User: The target is a bacterial NADPH-dependent FMN reductase-like domain-containing protein.

Target sequence: MSKKILVVSTSLRADSNSDLLAEAFMNGAREAGHKVEKVSLKDKTIGFCRGCLACQKTGNCVIQDDAGGIVEKMLHADVLVFATPVYYYEMSGQMKTLLDRANPLYTADYAYRAVYLLATAADEDEHAIDGARKGLEGFIACFERAYLAGCIFAGGVDAPGMARGHSALEKAHEMGRQV

Starting nanobody, numbered sequentially along the chain: QVQLQESGGGLVQAGGSLTLSCAVSGLTFGNSIMGWFRQAPGKEREFVAAIVWAGGYTYYTDSVKGRFTISRDNAKNTVFLQMNSLKPEDTAVYYCAAIRDGAGGDLRRAEDYDYWGQGTQVTVSS

The predicted pose of the binder on its target:
């Protein structure tokens, strides 16, 4: 069954390694007949959540920036995919900032169920993804109908573009096909 | 045709342990989700645990967290539910269930599961 997949590419770097994973996943998902949209945070303005909770009453954040449009796309997506570099063994700061702004979804009839994480790190150790995964799992846990469906990690990639030829690209592509 | 067959149910004293098994045939797993549900007499079927087949990620209802463990054996196409520290309120018929297309499914909702086993009785005596 065709799904609406939202891929959020969180790196701010040109030719970023995590964006290469995102593109591979998207290619696989398109081959499976899914509708795939990518949103890059590279050209977005996303302010910090102020913790006011007005959005839980109104369904909308009071801050007028790019987060609102992205959160609206998340609301209607059947599948969410987050691509992030690992910074200090966590998700990127801009990814976390976006997730904090997603509080309008807490009380909404969101469509998403399966959530995927695609991460890259200079560190080769498979455990370099653990902090980012745990952080995303914390976000997912706030949404009763959602669950983490898969993770792809590409270690040993530092400079932009190094992920070309990395075995994780084939894995991300196949994971996208399996959606 | 997909078939799910539970086994391992029985009578056990409170505080005891029991392992349920679910043999799965005819399912191409991919992004499938396997779940355990239970139904006590006079009550509605309720979610117990689920495992996302591909990644092995597990989810539990609050009342069983820390006591029950769902797991899988890929080679045998089998799902397990290890039940420890059993309480009389765990008494129920336990059902194995599957969502073929996990991406579209709410793993906690019985209505989203496509295939069901026949159930196995677990009775916990005080």
């Amino acid at each position: 069954m065709s799904k609406k997949i939202l891929v959020v590419s969180t790196s701010l770097r040109a030719d970023s390694n995590s964006d290469l994973l995102a593109e591979a996943f998207m290619n696989g998902a398109r081959e499976a007949g899914h509708k795939v949209e990518k949103v890059s945070l590279k050209d977005k303005t996303i302010g910090f959540c102020r913790g006011c909770l007005a959005c839980q009453k109104t369904g909308n954040c009071v801050i007028q920036d790019d987060a609102g449009g992205i959160v609206e796309k998340m609301l209607h997506a059947d599948v969410l995919v987050f691509a992030t570099p690992v910074y200090y063994y966590e998700m990127s700061g801009q990814m976390k900032t976006l997730l904090d702004r997603a509080n309008p979804l807490y009380t909404a009839d969101y469509a998403y169920r399966a959530v995927y994480l695609l991460a890259t790190a200079a560190d080769e150790d498979e455990h370099a993804i653990d902090g980012a995964r745990k952080g995303l799992e914390g976000f997912i846990a706030c949404f009763e109908r959602a669950y983490l469906a898969g993770c792809i990690f590409a270690g040993g990639v530092d400079a932009p573009g190094m992920a070309r030829g990395h075995s994780a690209l084939e894995k991300a592509h196949e994971m996208g096909r399996q959606v | 045709q997909v078939q799910l067959q539970e086994s391992g149910g029985g009578l056990v004293q409170a505080g005891g342990s029991l392992t349920l098994s679910c043999a799965v045939s005819g399912l191409t797993f991919g992004n499938s989700i396997m779940g355990w549900f239970r139904q006590a007499p006079g009550k509605e079927r309720e979610f117990v645990a689920a495992i996302v087949w591909a990644g092995g990620y597990t989810y539990y209802t609050d009342s069983v967290k820390g006591r029950f463990t769902i797991s899988r054996d890929n080679a045998k196409n089998t799902v397990f539910l290890q039940m420890n520290s059993l309480k009389p309120e765990d008494t129920a018929v336990y059902y194995c269930a599957a969502i073929r297309d996990g991406a579209g499914g709410d793993l906690r909702r019985a209505e989203d599961y496509d295939y069901w086993g026949q159930g196995t009785q677990v009775t916990v005596s005080s």

Expert: All structures and outcomes here are model predictions, untested by experiment.

User: What does changing the binder's valine 52 to isoleucine and leucine 107 to threonine do to affinity?

Expert: It sharply lowers predicted affinity, so the starting design stays. Val52 in CDR2 rests against target Tyr147 and Ala149, and Leu107 in CDR3 also meets Tyr147. The variant has no reliable placement, so disrupted hydrophobic packing around that ring is only an inference.

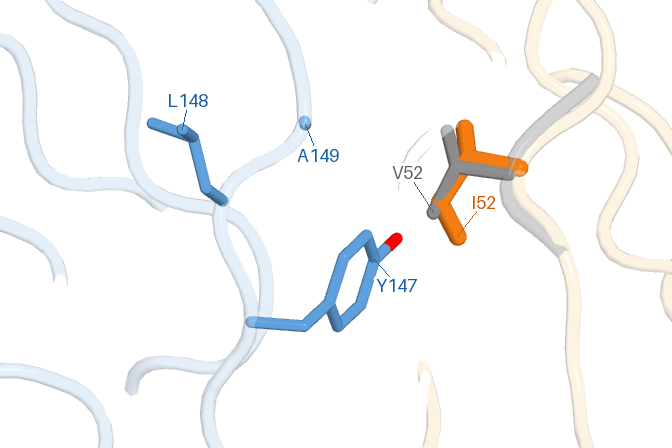
Valine 52 to isoleucine, overlaid on the earlier pose, with the old side chain gray, the new orange, and target Tyr147, Leu148 and Ala149 blue. Each close-up shows one of several predicted models, with close polar atoms joined by dashes; the text goes by what most predictions agree on, which may be fewer bonds.

User: Does valine 52 to leucine, with glycine 105 to alanine, weaken binding?

Expert: Yes, predicted binding falls steeply, and neither is kept. Gly105 in CDR3 only grazes target Arg113 and Tyr147. No dependable pose emerges, but both larger replacements for Val52 accompany losses, suggesting limited room there.

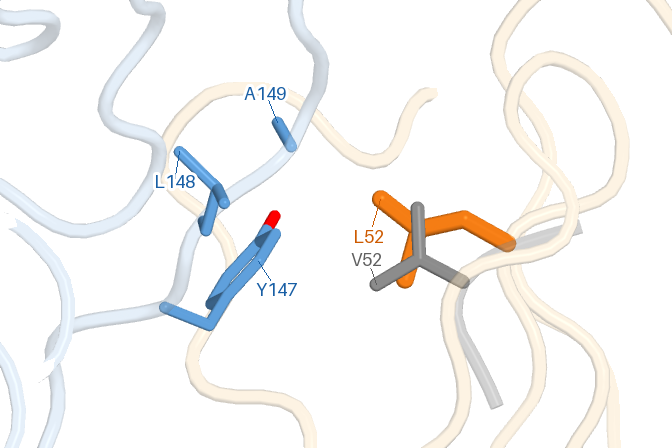
Valine 52 to leucine beside target Tyr147, Leu148 and Ala149.

User: Is aspartate 101 to tyrosine bad news for binding?

Expert: Yes, the predicted loss is large, so Asp101 stays. This CDR3 residue forms a salt bridge with target Lys3, which neutral tyrosine cannot replace. That probably matters, although the variant's position is uncertain.

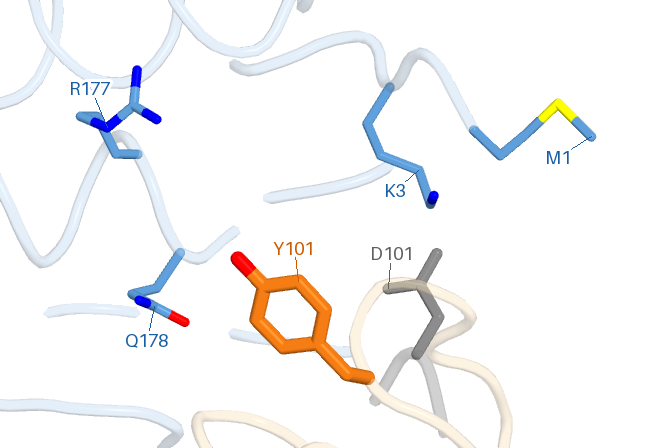
Aspartate 101 to tyrosine, overlaid on the earlier pose, near target Lys3 and Gln178.

User: How does tyrosine 57 to methionine, with alanine 103 to serine, rank against the best design so far?

Expert: Above it in predicted binding, and both carry forward. In CDR2, Met57 keeps tyrosine's contacts with target Leu148, Ala149 and Gly150 and adds Arg133, perhaps through its flexibility. In CDR3, Ala103 touches target Val179, whereas Ser103 hydrogen-bonds through its backbone to Tyr147. Either substitution could supply the gain.

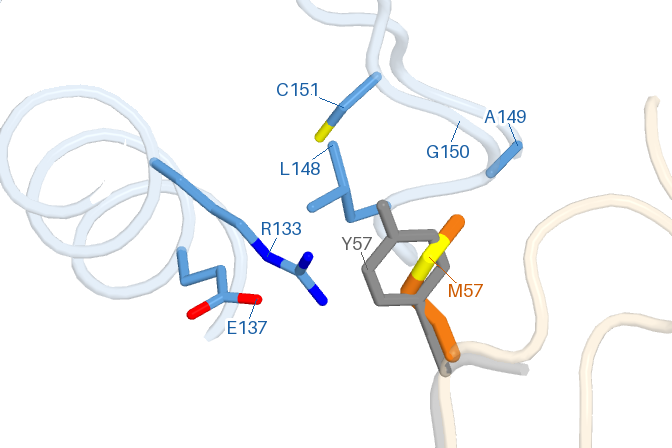
Tyrosine 57 to methionine among target Arg133, Leu148, Ala149 and Gly150.

User: Does glycine 30 to arginine, with tyrosine 59 to phenylalanine, improve binding?

Expert: No, modelled binding is far worse, and both are dropped. Gly30 in CDR1 just brushes target Gln178. Tyr59 in CDR2 lies against target Tyr147 and hydrogen-bonds to the Leu148 backbone. Phenylalanine lacks the necessary hydroxyl, but arginine's bulk or charge could also hurt, and there is no trustworthy pose to consult.

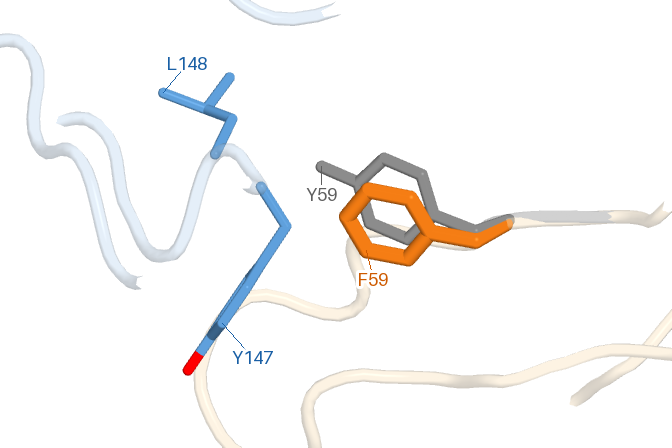
Tyrosine 59 to phenylalanine, overlaid on the earlier pose, beside target Tyr147 and Leu148.

User: Is binding better after glycine 102 to arginine and serine 103 to aspartate, or not?

Expert: It is predicted to be much worse, so neither stays. Both original CDR3 residues hydrogen-bond through their backbones to target Tyr147. Charged replacements might distort this stretch, though the variant cannot be placed reliably.

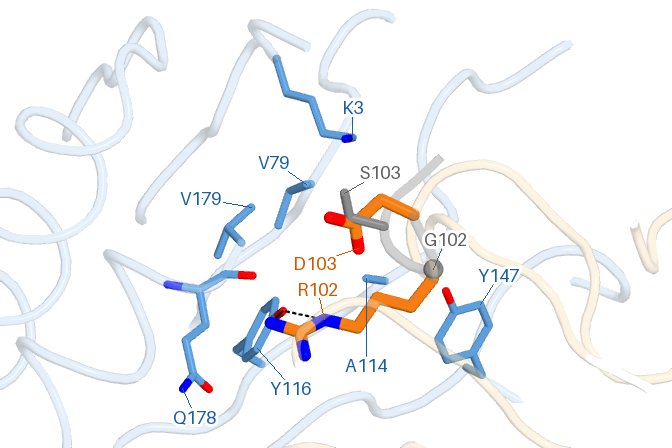
Glycine 102 to arginine and serine 103 to aspartate near target Lys3, Ala114 and Tyr147.

User: What does glycine 105 to alanine do alone?

Expert: It raises predicted affinity and is kept. Like glycine, alanine only skims target Arg113, Arg145 and Tyr147, but binder Ser103 gains a backbone-to-backbone hydrogen bond with target Ala114. Alanine may steady the loop by restricting its motion. This also points to Leu52 as the likelier problem in round two.

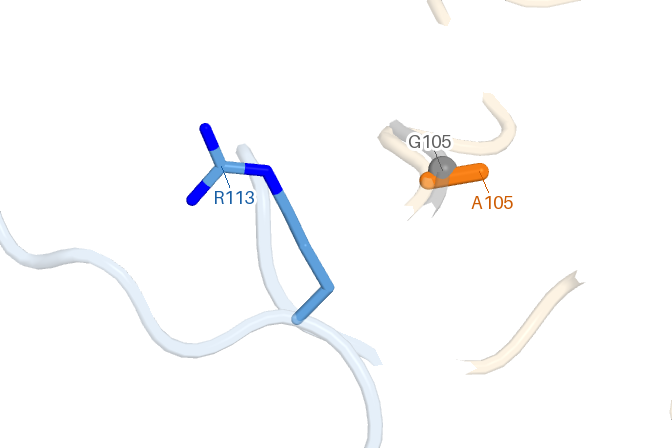
Glycine 105 to alanine beside target Arg113.

User: Does serine 103 to threonine weaken binding?

Expert: Yes, computed binding drops, so serine stays. Ser103 hydrogen-bonds to target Lys3 and the Ala114 backbone, and touches Val179. Threonine retains all this, adding packing against Lys3 and Ala114 and a backbone hydrogen bond to Tyr147. The contacts do not explain the loss.

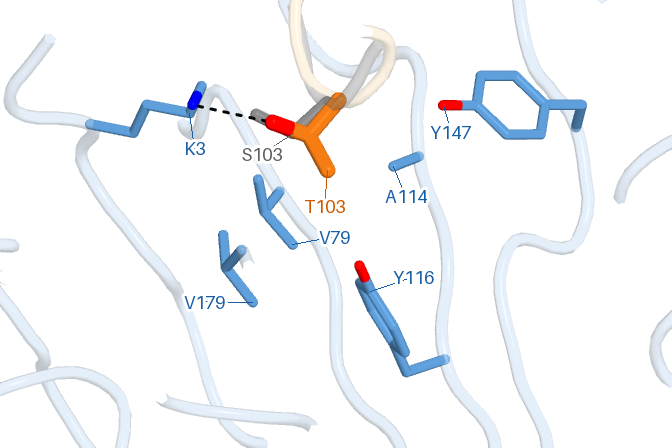
Serine 103 to threonine among target Lys3, Ala114, Tyr147 and Val179.

User: Is glycine 55 to valine, with tyrosine 59 to aspartate, bad news?

Expert: Yes, predicted binding is far weaker, and both are discarded. Gly55 in CDR2 hardly reaches target Ala149. No credible pose results, but short, charged aspartate seems unlikely to reproduce tyrosine's contacts with target Tyr147 and Leu148. Valine's share is unknown.

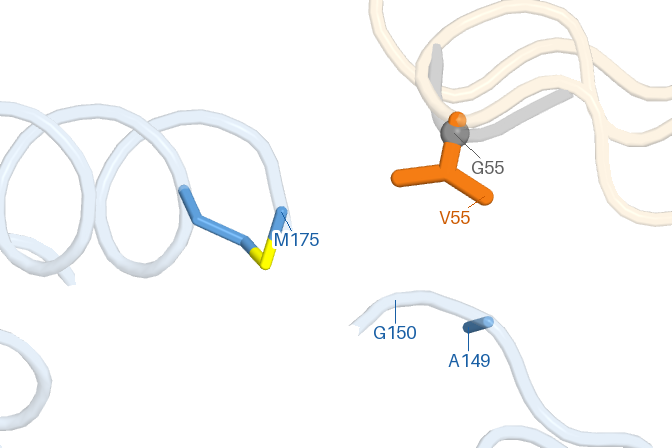
Glycine 55 to valine, overlaid on the earlier pose, near target Ala149, Gly150 and Met175.

User: Where does glycine 55 to threonine rank against the best design so far?

Expert: Far below it in predicted binding, so glycine remains. Threonine contacts target Leu148, Ala149 and Gly150 and hydrogen-bonds with Arg133 and the Leu148 backbone. Binder Met57 trades target Ala149 for Glu137, and binder Arg108 gains packing against target Glu144. The added contacts may reflect a shifted, less favorable fit.

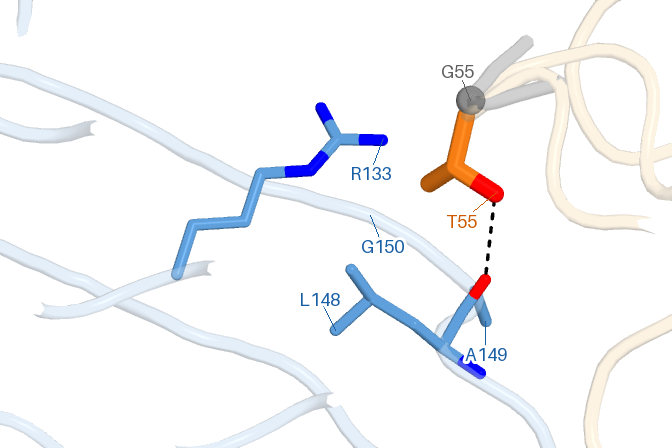
Glycine 55 to threonine, with the old binder overlaid on the new pose, near target Arg133, Leu148 and Ala149.

User: Does isoleucine 33 to valine, with glycine 102 to aspartate, improve binding?

Expert: No, it is expected to bind much worse, and neither is retained. Ile33 in CDR1 leans on target Tyr147, the hydrogen-bond partner of binder Gly102. Shortening one and adding charge to the other could each disturb that site, but the pose is unresolved.

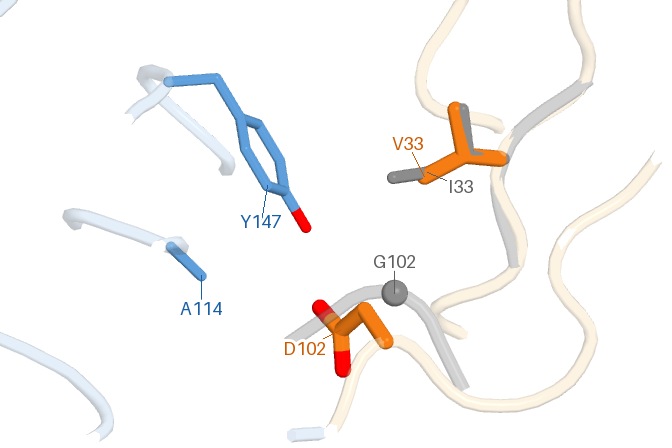
Isoleucine 33 to valine and glycine 102 to aspartate, overlaid on the earlier pose, near target Ala114 and Tyr147.

User: Is binding better after glycine 30 to valine and glycine 55 to tryptophan, or not?

Expert: Better, by prediction, and both carry forward. Where the glycines make only glancing contact, Val30 sits against target Gln178 and Trp55 covers Gly150, Glu174 and Met175. The extra buried surface plausibly outweighs binder Asn31 losing its hydrogen bond to the Gln178 backbone. Neither substitution can be credited separately.

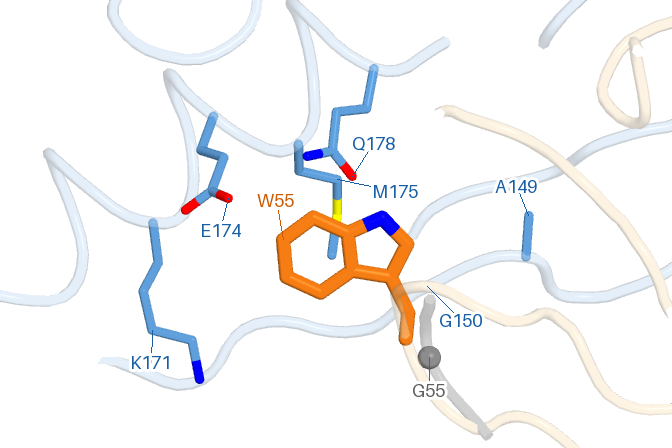
Glycine 55 to tryptophan beside target Gly150, Glu174 and Met175.

User: What does tyrosine 59 to aspartate do alone?

Expert: It greatly lowers predicted affinity, so Tyr59 stays. The variant has no convincing pose, probably because it gives up ring packing against target Tyr147 and the hydrogen bond to Leu148. This substitution could account for round nine without any harm from valine.

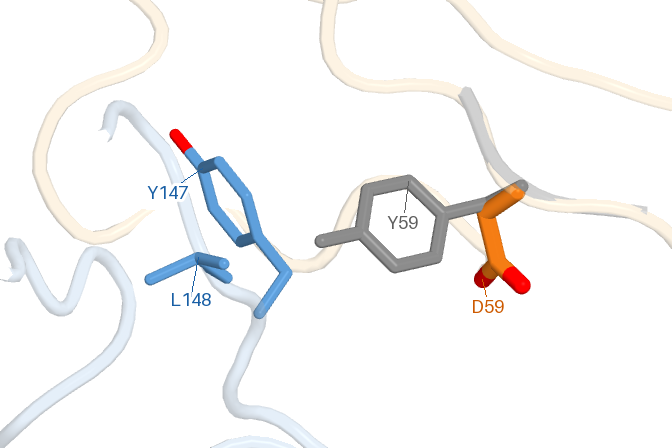
Tyrosine 59 to aspartate, overlaid on the earlier pose, beside target Tyr147 and Leu148.

User: Does serine 103 to threonine, with arginine 108 to lysine, weaken binding?

Expert: No, predicted binding is about level, and the best design so far stands. Thr103 still contacts target Lys3, Ala114 and Val179 but lacks serine's backbone bond to Ala114. In CDR3, Arg108 hydrogen-bonds to the backbones of target Glu144 and Ala146, whereas lysine scarcely meets Glu144. The contacts leave unclear why these losses are tolerated.

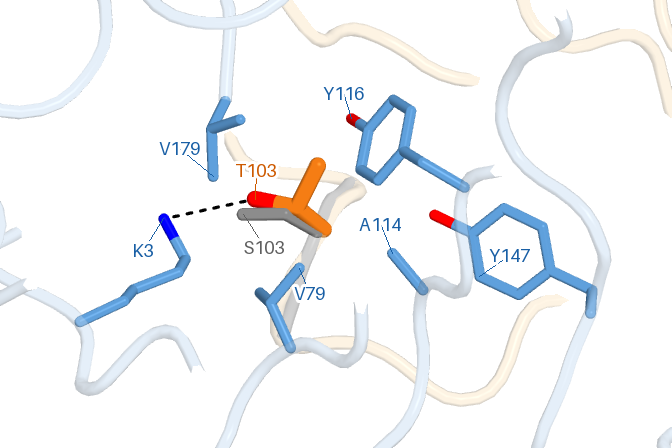
Serine 103 to threonine near target Lys3, Ala114 and Val179.

User: Is glycine 102 to aspartate, with serine 103 to methionine, bad news?

Expert: Yes, modelled binding is far poorer, and both are rejected. Asp102 forms a salt bridge with target Lys3 and a hydrogen bond to Tyr147, replacing glycine's backbone bond. Met103 touches target Met1 and Lys3 but loses serine's hydrogen bonds and Val179 contact. Binder Trp55 and Gly104 gain contacts with target Gln178 and Arg113, respectively, apparently too little to offset the altered loop fit.

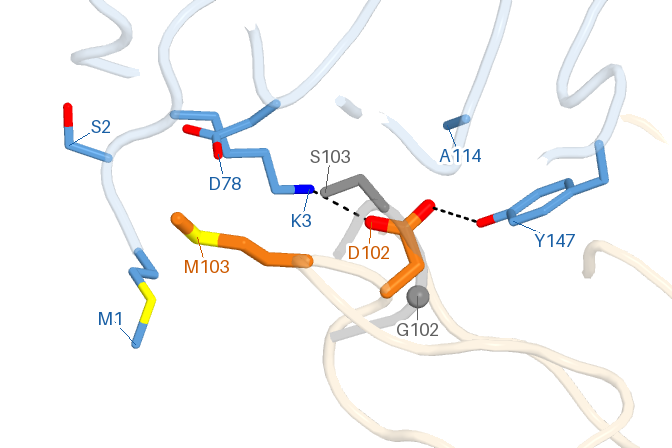
Glycine 102 to aspartate and serine 103 to methionine, with the old binder overlaid on the new pose, near target Met1, Lys3 and Tyr147.

User: Which design is best overall, and what does this target want?

Expert: The best design is: QVQLQESGGGLVQAGGSLTLSCAVSGLTFVNSIMGWFRQAPGKEREFVAAIVWAWGMTYYTDSVKGRFTISRDNAKNTVFLQMNSLKPEDTAVYYCAAIRDGSGADLRRAEDYDYWGQGTQVTVSS

It carries Val30, Trp55, Met57, Ser103 and Ala105, and is predicted to bind far better than the start, with a confidently modelled interface.

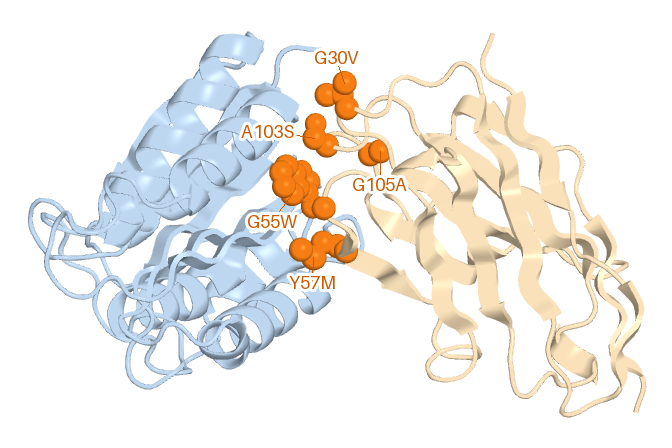
The final complex, with the target pale blue, the binder pale orange and side chains differing from the start as orange spheres.

The predictions favor surrounding target Tyr147 with the binder's hydrophobic Ile33, Val52 and Leu107, plus Tyr59, whose hydroxyl reaches the target backbone. In CDR3, they favor acidic Asp101 opposite target Lys3, followed by small residues: Gly102 and Ser103 for hydrogen bonding, and Ala105, possibly for loop shape. Added nonpolar packing from Val30, Trp55 and Met57 accompanies gains, though each arrives with a partner substitution.

They disfavor tyrosine at binder position 101, aspartate at 59, and threonine alone at 55 or 103. Paired substitutions also argue against enlarging Val52 or placing a charged residue at 102. Extra contacts do not by themselves ensure better predicted binding.